Researcher: The target is cytochrome c556 from Marinospirillum: MLKKTLAVATLALLGTTSVQADLFKPEDAIKYRQAIYQVFSAQSSVLGGMVRGDIPFDAEEVHKRATNIAKVAPMLGETYFPATRGVTGSRLQDRAWNNMSDFQAKGQAFGKALGELVEASGQPDFDQAKARQTIGALVQSCRSCHDDYRAR

The starting design is a 91-residue minibinder: GPEEEEEALAEGVRATARDFVDRFAASLKAAGETDLTFSEFFAKLEPRVDEALGEIRRKHPAYDITRDEAIDILRLESLFVPDLFGSPFDL

This is the structural model for those sequences.
């Protein structure tokens, strides 16, 4: 019952000029952010497994996983609005809100590293050595943001 | 060929570095240090770099590795040791 009610409310909210406010109640925005990061985690585990040799390298699989991350990544930005500041369940450190230009710059660095990985992995000469470099750069961009802005 | 032999040596070096990092990470976990940032993790690994370098040189004497190269390889392997993406707690 609750899930059906939430789904109906979500569809209704998408049809109005105030969709963001209704769809993204602060607690719901945190859950939505968490779901996006779960998608990232699943895709990046496959990428990491190929870099480490736990999964056989497959260039098409790298491109597929990177592309999946790139499709979902823009939805993440919608979840970082002022009403989510300090909401229970958020792992974003409060200092991000006082350092928004740097927080946004790290998001842009992530987007750049992701775009380079997607582009490189679509090339015929993409091999495991290039995969280590481009996936490594993506992971480094994520860890840079986590070092500064992720709560314990 | 010579190129294939050189790549096999490099892969062996990377595998030794990966094993060292994984054993180090496991030792931290066993000591209860499970909630580290990458910077905190790598700061704990850095004092062990010469130990890792010695192990790499002993196992792969045909690979002429520099200390800086070993640091770079260990850093790359470390990026993958704590999970980066999509924890429900990474909000």
């Amino acid at each position: 019952m609750l899930k059906k009610t939430l789904a109906v409310a979500t569809l209704a909210l998408l049809g109005t000029t105030s969709v963001q406010a209704d769809l993204f109640k602060p607690e719901d925005a945190i859950k939505y952010r968490q779901a996006i990061y779960q998608v990232f985690s699943a895709q990046s585990s496959v990428l990491g497994g190929m870099v480490r040799g736990d999964i056989p390298f497959d260039a098409e699989e790298v491109h597929k996983r990177a592309t999946n991350i790139a499709k979902v990544a823009p939805m993440l930005g919608e979840t970082y609005f002022p009403a989510t500041r300090g909401v229970t369940g958020s792992r974003l450190q409060d200092r991000a809100w006082n350092n928004m230009s740097d927080f946004q710059a790290k998001g842009q660095a992530f987007g750049k590293a992701l775009g380079e990985l997607v582009e490189a992995s679509g090339q015929p000469d993409f091999d495991q050595a290039k995969a280590r470099q481009t996936i490594g750069a993506l992971v480094q961009s994520c860890r840079s943001c986590h070092d500064d802005y992720r709560a314990r | 060929g010579p190129e294939e032999e050189e790549e096999a040596l490099a892969e062996g070096v990377r595998a030794t570095a990966r094993d060292f990092v994984d054993r180090f990470a496991a030792s931290l976990k066993a000591a209860g240090e499970t909630d580290l940032t990458f910077s905190e993790f790598f700061a704990k690994l850095e004092p062990r770099v010469d130990e890792a370098l010695g192990e790499i040189r002993r196992k792969h004497p045909a690979y002429d590795i520099t200390r800086d190269e070993a640091i770079d390889i260990l850093r790359l392997e470390s990026l993958f040791v704590p999970d980066l993406f999509g924890s429900p707690f990474d909000l």

How does it sit?

Modeller: Every structure and binding outcome here is computed rather than measured. The binder's third helix lies against the target's helices, with L76 on target R132, L79 on G136 and Q140, and F80 among G48, V51, R52, I135 and V139. Binder R18 reaches target R52, binder F38 and S39 hydrogen-bond to D147, and the tail ends near target Y37.

Researcher: Is T16V a favourable substitution for binding?

Modeller: It is predicted to be neutral. Neither threonine nor valine makes a lasting target contact from this spot in the first helix, which probably explains it.

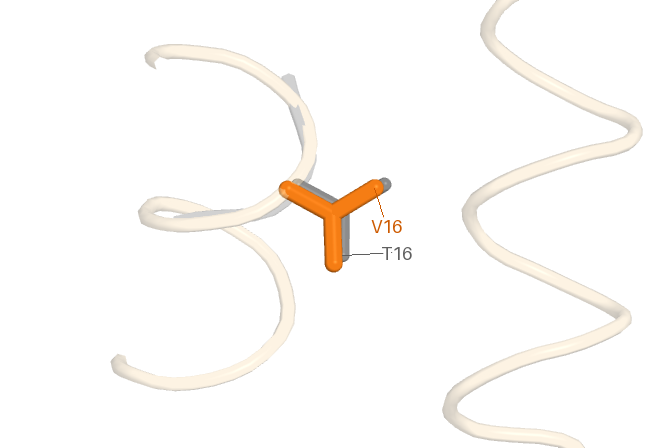
T16V, with no target residue near enough to draw; close-ups show the old side chain gray, the new one orange and target residues blue. In every panel, a dashed line is a polar contact in that particular model; a bond that most other predictions lack is treated as absent in the text.

Researcher: Does F89N reduce binding?

Modeller: No, predicted binding holds. The tail's phenylalanine has no steady contact, while asparagine touches and hydrogen-bonds to target R91, and binder D90 meets target Q34. These additions bring no clear benefit.

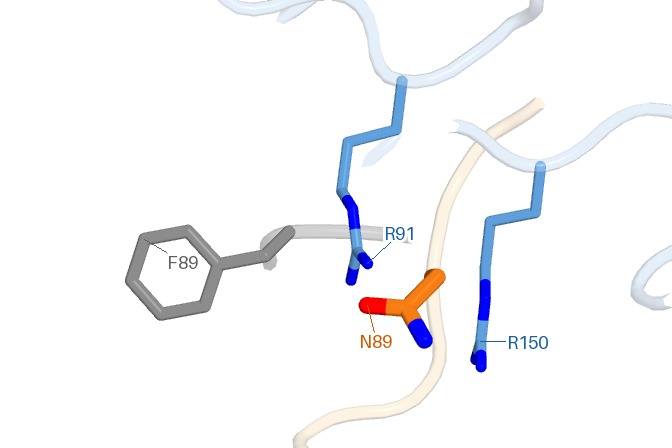
F89N with target R91 and R150, the old binder overlaid on the new pose.

Researcher: Is L91W likely to strengthen binding?

Modeller: No, it is predicted to be neutral. The binder's final leucine rests on target R33, Q34, Y37 and R91. Tryptophan keeps Y37, reaches L92, C145, H146, Y149 and R150, and makes a backbone hydrogen bond with target R91. It may simply trade one resting place for a comparable one.

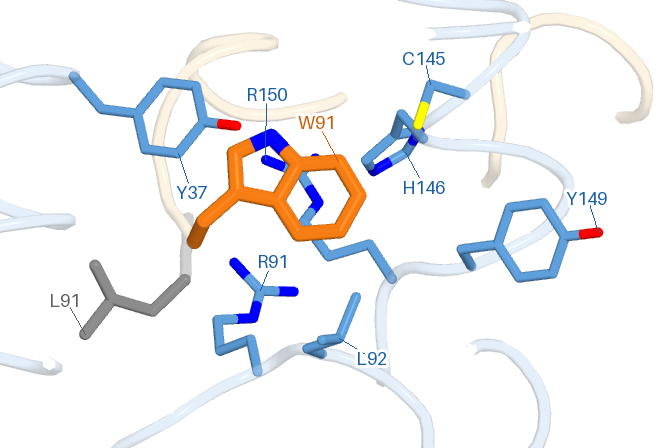
L91W with target Y37, R91, L92, C145, H146, Y149 and R150.

Researcher: What happens to predicted affinity with D35E?

Modeller: It holds steady. This loop aspartate grazes target R152, and the longer glutamate, still acidic, only brushes R152 and R91. Binder E11 gains a salt bridge to target R132 and binder F89 meets target Y37, to little effect.

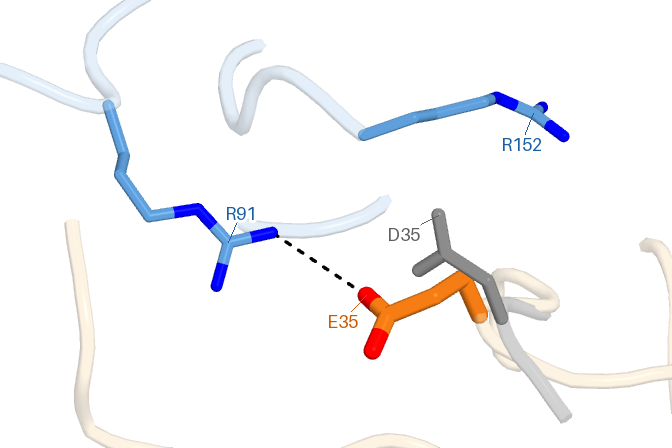
D35E with target R91 and R152.

Researcher: How does the G86S mutant stack up against the baseline?

Modeller: Roughly level in predicted binding. The loop glycine has no stable contact, whereas serine hydrogen-bonds to target R150. Binder E77 loses its salt bridge to target R132, so the changes may cancel.

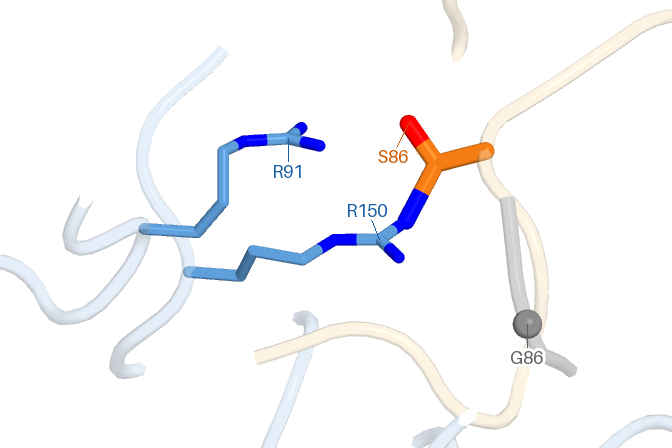
G86S with target R91 and R150, the old binder overlaid on the new pose.

Researcher: Does F38R make this a weaker binder?

Modeller: Yes, far weaker in the prediction. In the second helix, F38 lies against target R143 while its backbone hydrogen-bonds to D147. The mutant has no reliable pose, so its contacts are unknown. Plausibly, a positive charge beside R143 is a poor replacement for an aromatic ring.

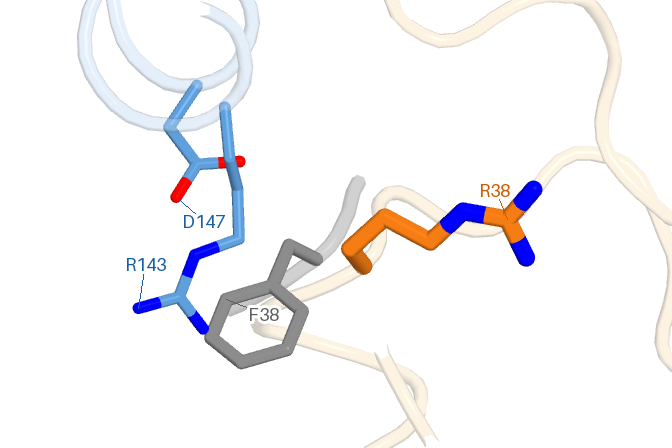
F38R with target R143 and D147.

Researcher: Is R18H favourable?

Modeller: No, it is predicted to be unfavourable. Histidine still touches target R52 from the first helix but loses arginine's hydrogen bond to that residue's backbone. Arginine's reach seems to outweigh the cost of its charge near target R132.

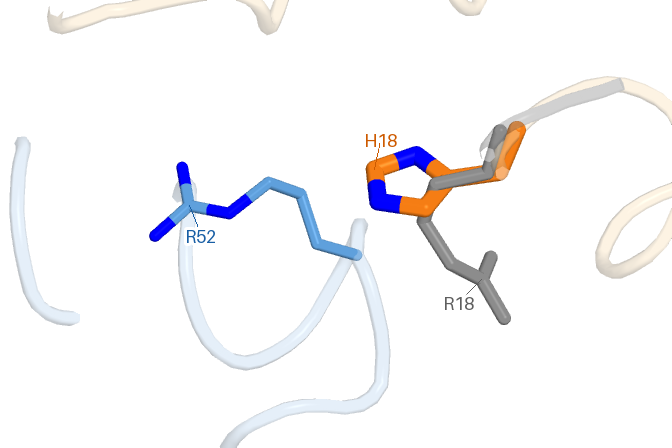
R18H with target R52.

Researcher: Does L84E reduce binding?

Modeller: No, modelled binding holds. Although this position is in the third helix, neither residue keeps hold of the target, so the added charge appears to matter little.

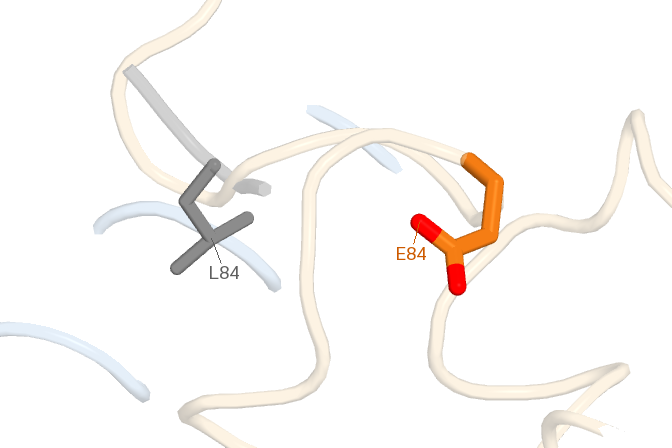
L84E, the old binder overlaid on the new pose, with no target residue near enough to draw.

Researcher: Is E77F likely to strengthen binding?

Modeller: Yes, the prediction improves, and this mutant becomes the baseline. The third helix gives up a salt bridge to target R132, and phenylalanine settles against target R52. Binder L76 also gains target V51, and binder R18 pairs with target D54. An aromatic ring can lie along an arginine, which may be worth more here than the charge pair.

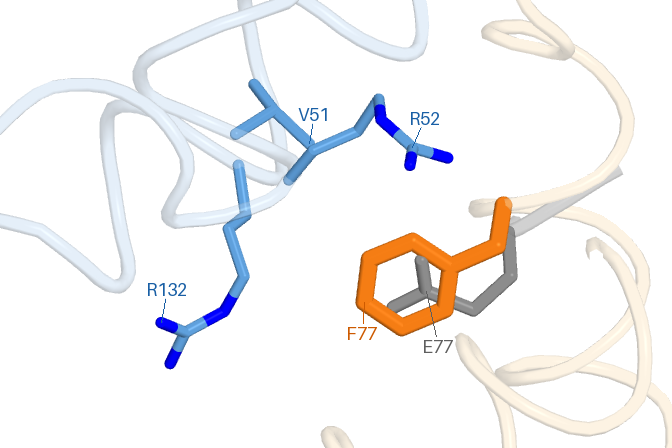
E77F with target V51, R52 and R132.

Researcher: How does predicted affinity change with F89L?

Modeller: It stays about the same. In the new baseline, binder F89 touches target Y37. Leucine keeps that and adds F40 and C142, so either hydrophobic residue seems to serve. The baseline retains phenylalanine.

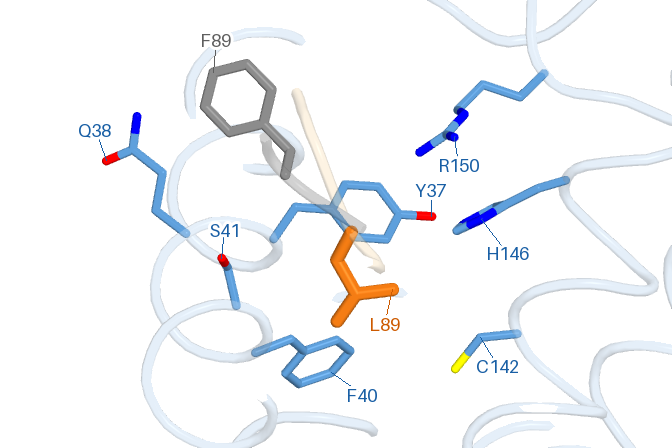
F89L with target Y37, Q38, F40, S41, C142, H146 and R150.

Researcher: Where does S87Q stand against the baseline?

Modeller: Ahead in predicted binding, so it is carried forward alongside E77F. Serine and glutamine both only skim target R150, but the neighbouring tail gains contacts: P88 makes a backbone hydrogen bond to target R150, F89 meets target S41, and D90 meets target Y37. Binder R18 loses its pairing with D54. The benefit may be indirect, through how the tail settles.

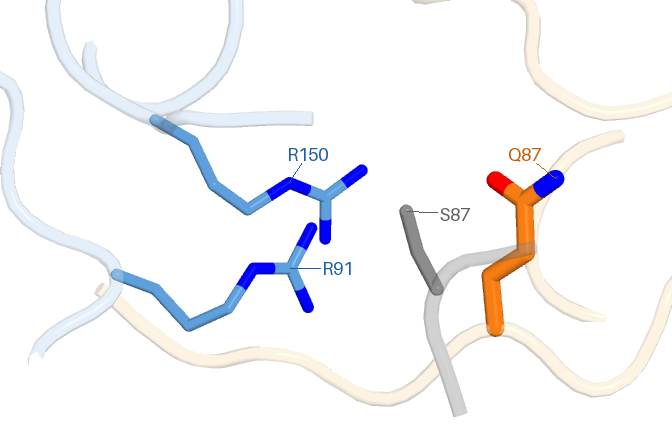
S87Q with target R91 and R150.

Researcher: Is the L79Q mutant a weaker binder?

Modeller: Yes, it is predicted to be weaker. In the baseline, this third-helix leucine nestles against target G136, Q140 and R143. Glutamine keeps the backbone bond to R143 and hydrogen-bonds to Q140's backbone, but packs only against Q140. Binder R18 regains target D54, yet polar contacts apparently cannot replace leucine's fit.

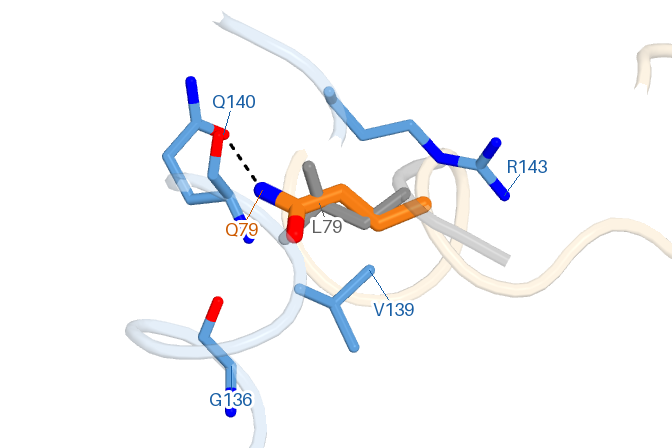
L79Q with target G136, V139, Q140 and R143.

Researcher: Is D35T a favourable change?

Modeller: No, it is predicted to be strongly unfavourable. Binder D35 now makes a backbone hydrogen bond to target R152, which threonine scarcely reaches. The pose shifts, and the tail contacts gained with S87Q disappear. Since glutamate is tolerated in the starting design, the loop may need an acidic or unbranched residue, though the contacts don't settle which.

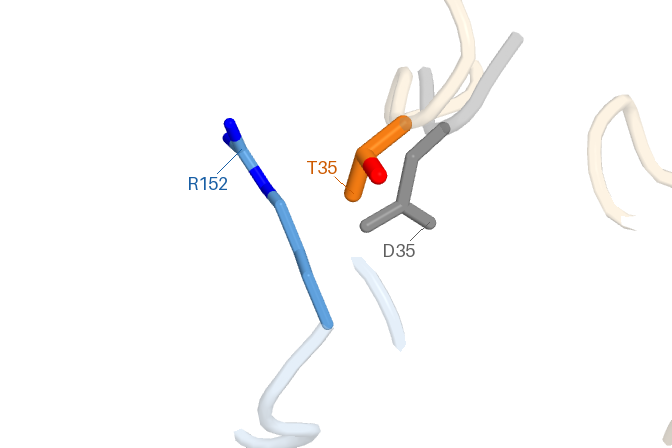
D35T with target R152.

Researcher: Does L79A reduce binding?

Modeller: Yes, predicted binding falls sharply. The backbone bond to target R143 survives, but the packing against G136, Q140 and R143 is gone, and binder L76 leaves target R132. The returning salt bridge from binder R18 to D54 does not compensate. Alanine is probably too small to fill the space.

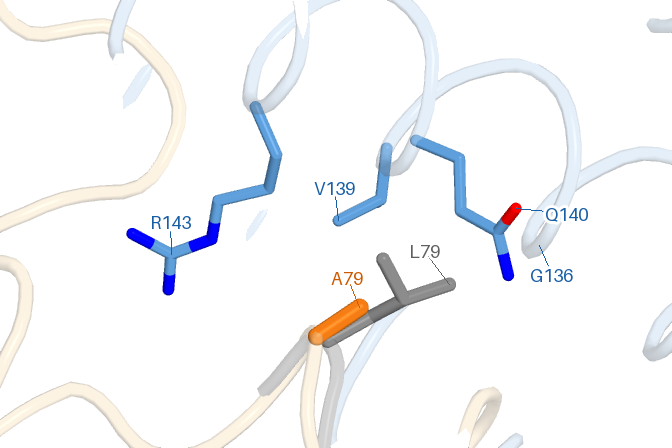
L79A with target G136, V139, Q140 and R143.

Researcher: Is L91T likely to strengthen binding?

Modeller: No, it is predicted to weaken it. In this baseline, the terminal leucine sits against target Y37, C145, H146 and R150, with backbone bonds to R91 and L92. Threonine merely grazes target Q38 and R91, and binder D90 loses its packing too. Given the earlier tolerance of tryptophan, hydrophobic bulk seems to anchor the tail.

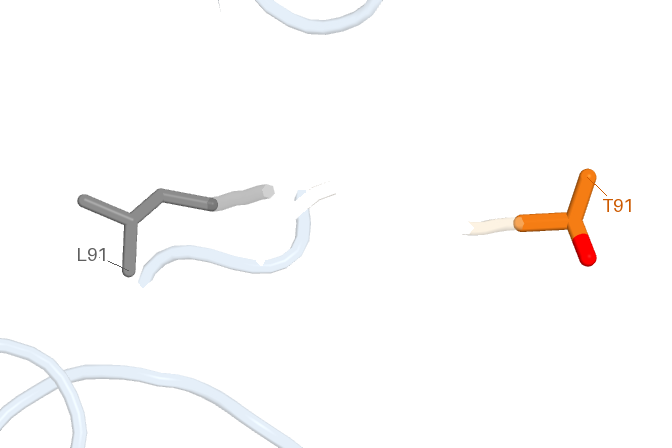
L91T, the old binder overlaid on the new pose, with no target residue near enough to draw.

Researcher: What does D83S do to predicted affinity?

Modeller: It falls. The third-helix aspartate forms a salt bridge with target R143, whereas serine finds no steady partner, and binder F89 loses target S41. This charge pair appears to be useful.

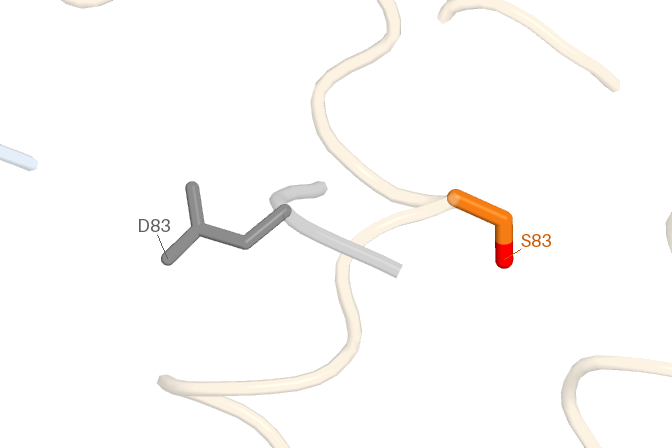
D83S, the old binder overlaid on the new pose, with no target residue near enough to draw.

Researcher: How does L79I compare with the baseline?

Modeller: Behind it in predicted binding. Isoleucine keeps target G136, Q140 and the backbone bond to R143, and adds V139, but no longer packs against R143. Binder D90 also loses packing with target R91. Glutamine and alanine miss the R143 packing too, suggesting that leucine's shape matters as well as its hydrophobicity.

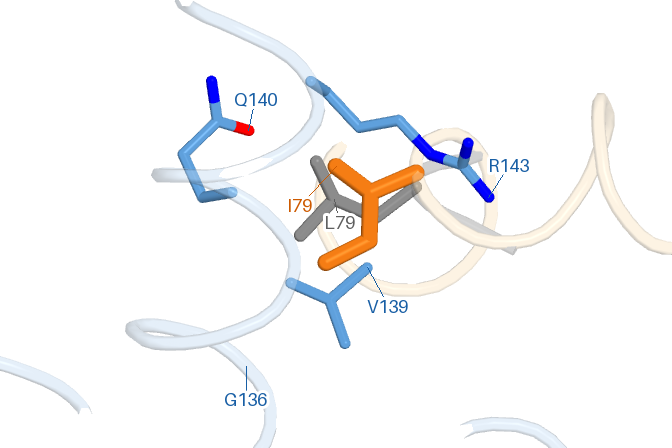
L79I with target G136, V139, Q140 and R143.

Researcher: Which design is best overall?

Modeller: The one carrying E77F and S87Q, with a confidently modelled interface and far better predicted binding than the start: GPEEEEEALAEGVRATARDFVDRFAASLKAAGETDLTFSEFFAKLEPRVDEALGEIRRKHPAYDITRDEAIDILRLFSLFVPDLFGQPFDL

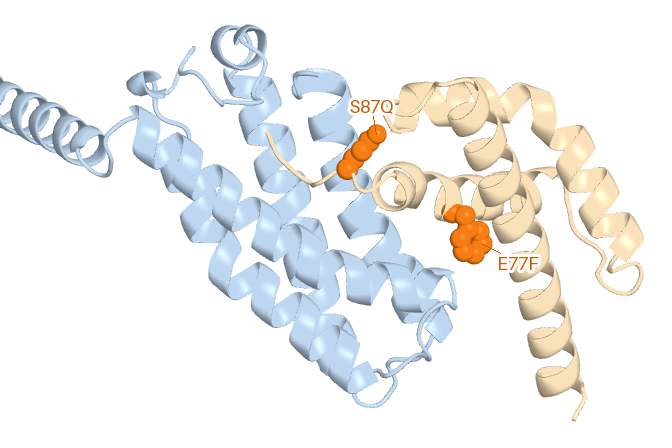
The final complex, target pale blue and binder pale orange, with side chains that differ from the start as orange spheres.

Researcher: What does this target want from a binder?

Modeller: The predictions favour hydrophobic side chains laid against its helices and arginines: binder F77 on target R52, F38 on R143, and specifically leucine at 79 against G136, Q140 and R143. Binder L76 and F80 extend that surface, though neither is varied here. Around it, they favour binder R18 reaching target R52's backbone, D83 pairing with R143, and an acidic residue at 35 near R152. In the tail, they favour glutamine over serine at 87 and a bulky hydrophobic residue at 91 near target Y37 and H146.

They argue against arginine at binder position 38, histidine at 18, threonine at 35 or 91, serine at 83, and a smaller, polar or beta-branched residue at 79. Positions 16 and 84 tolerate the substitutions tried, and new hydrogen bonds from side chains at 86 or 89 bring no predicted gain.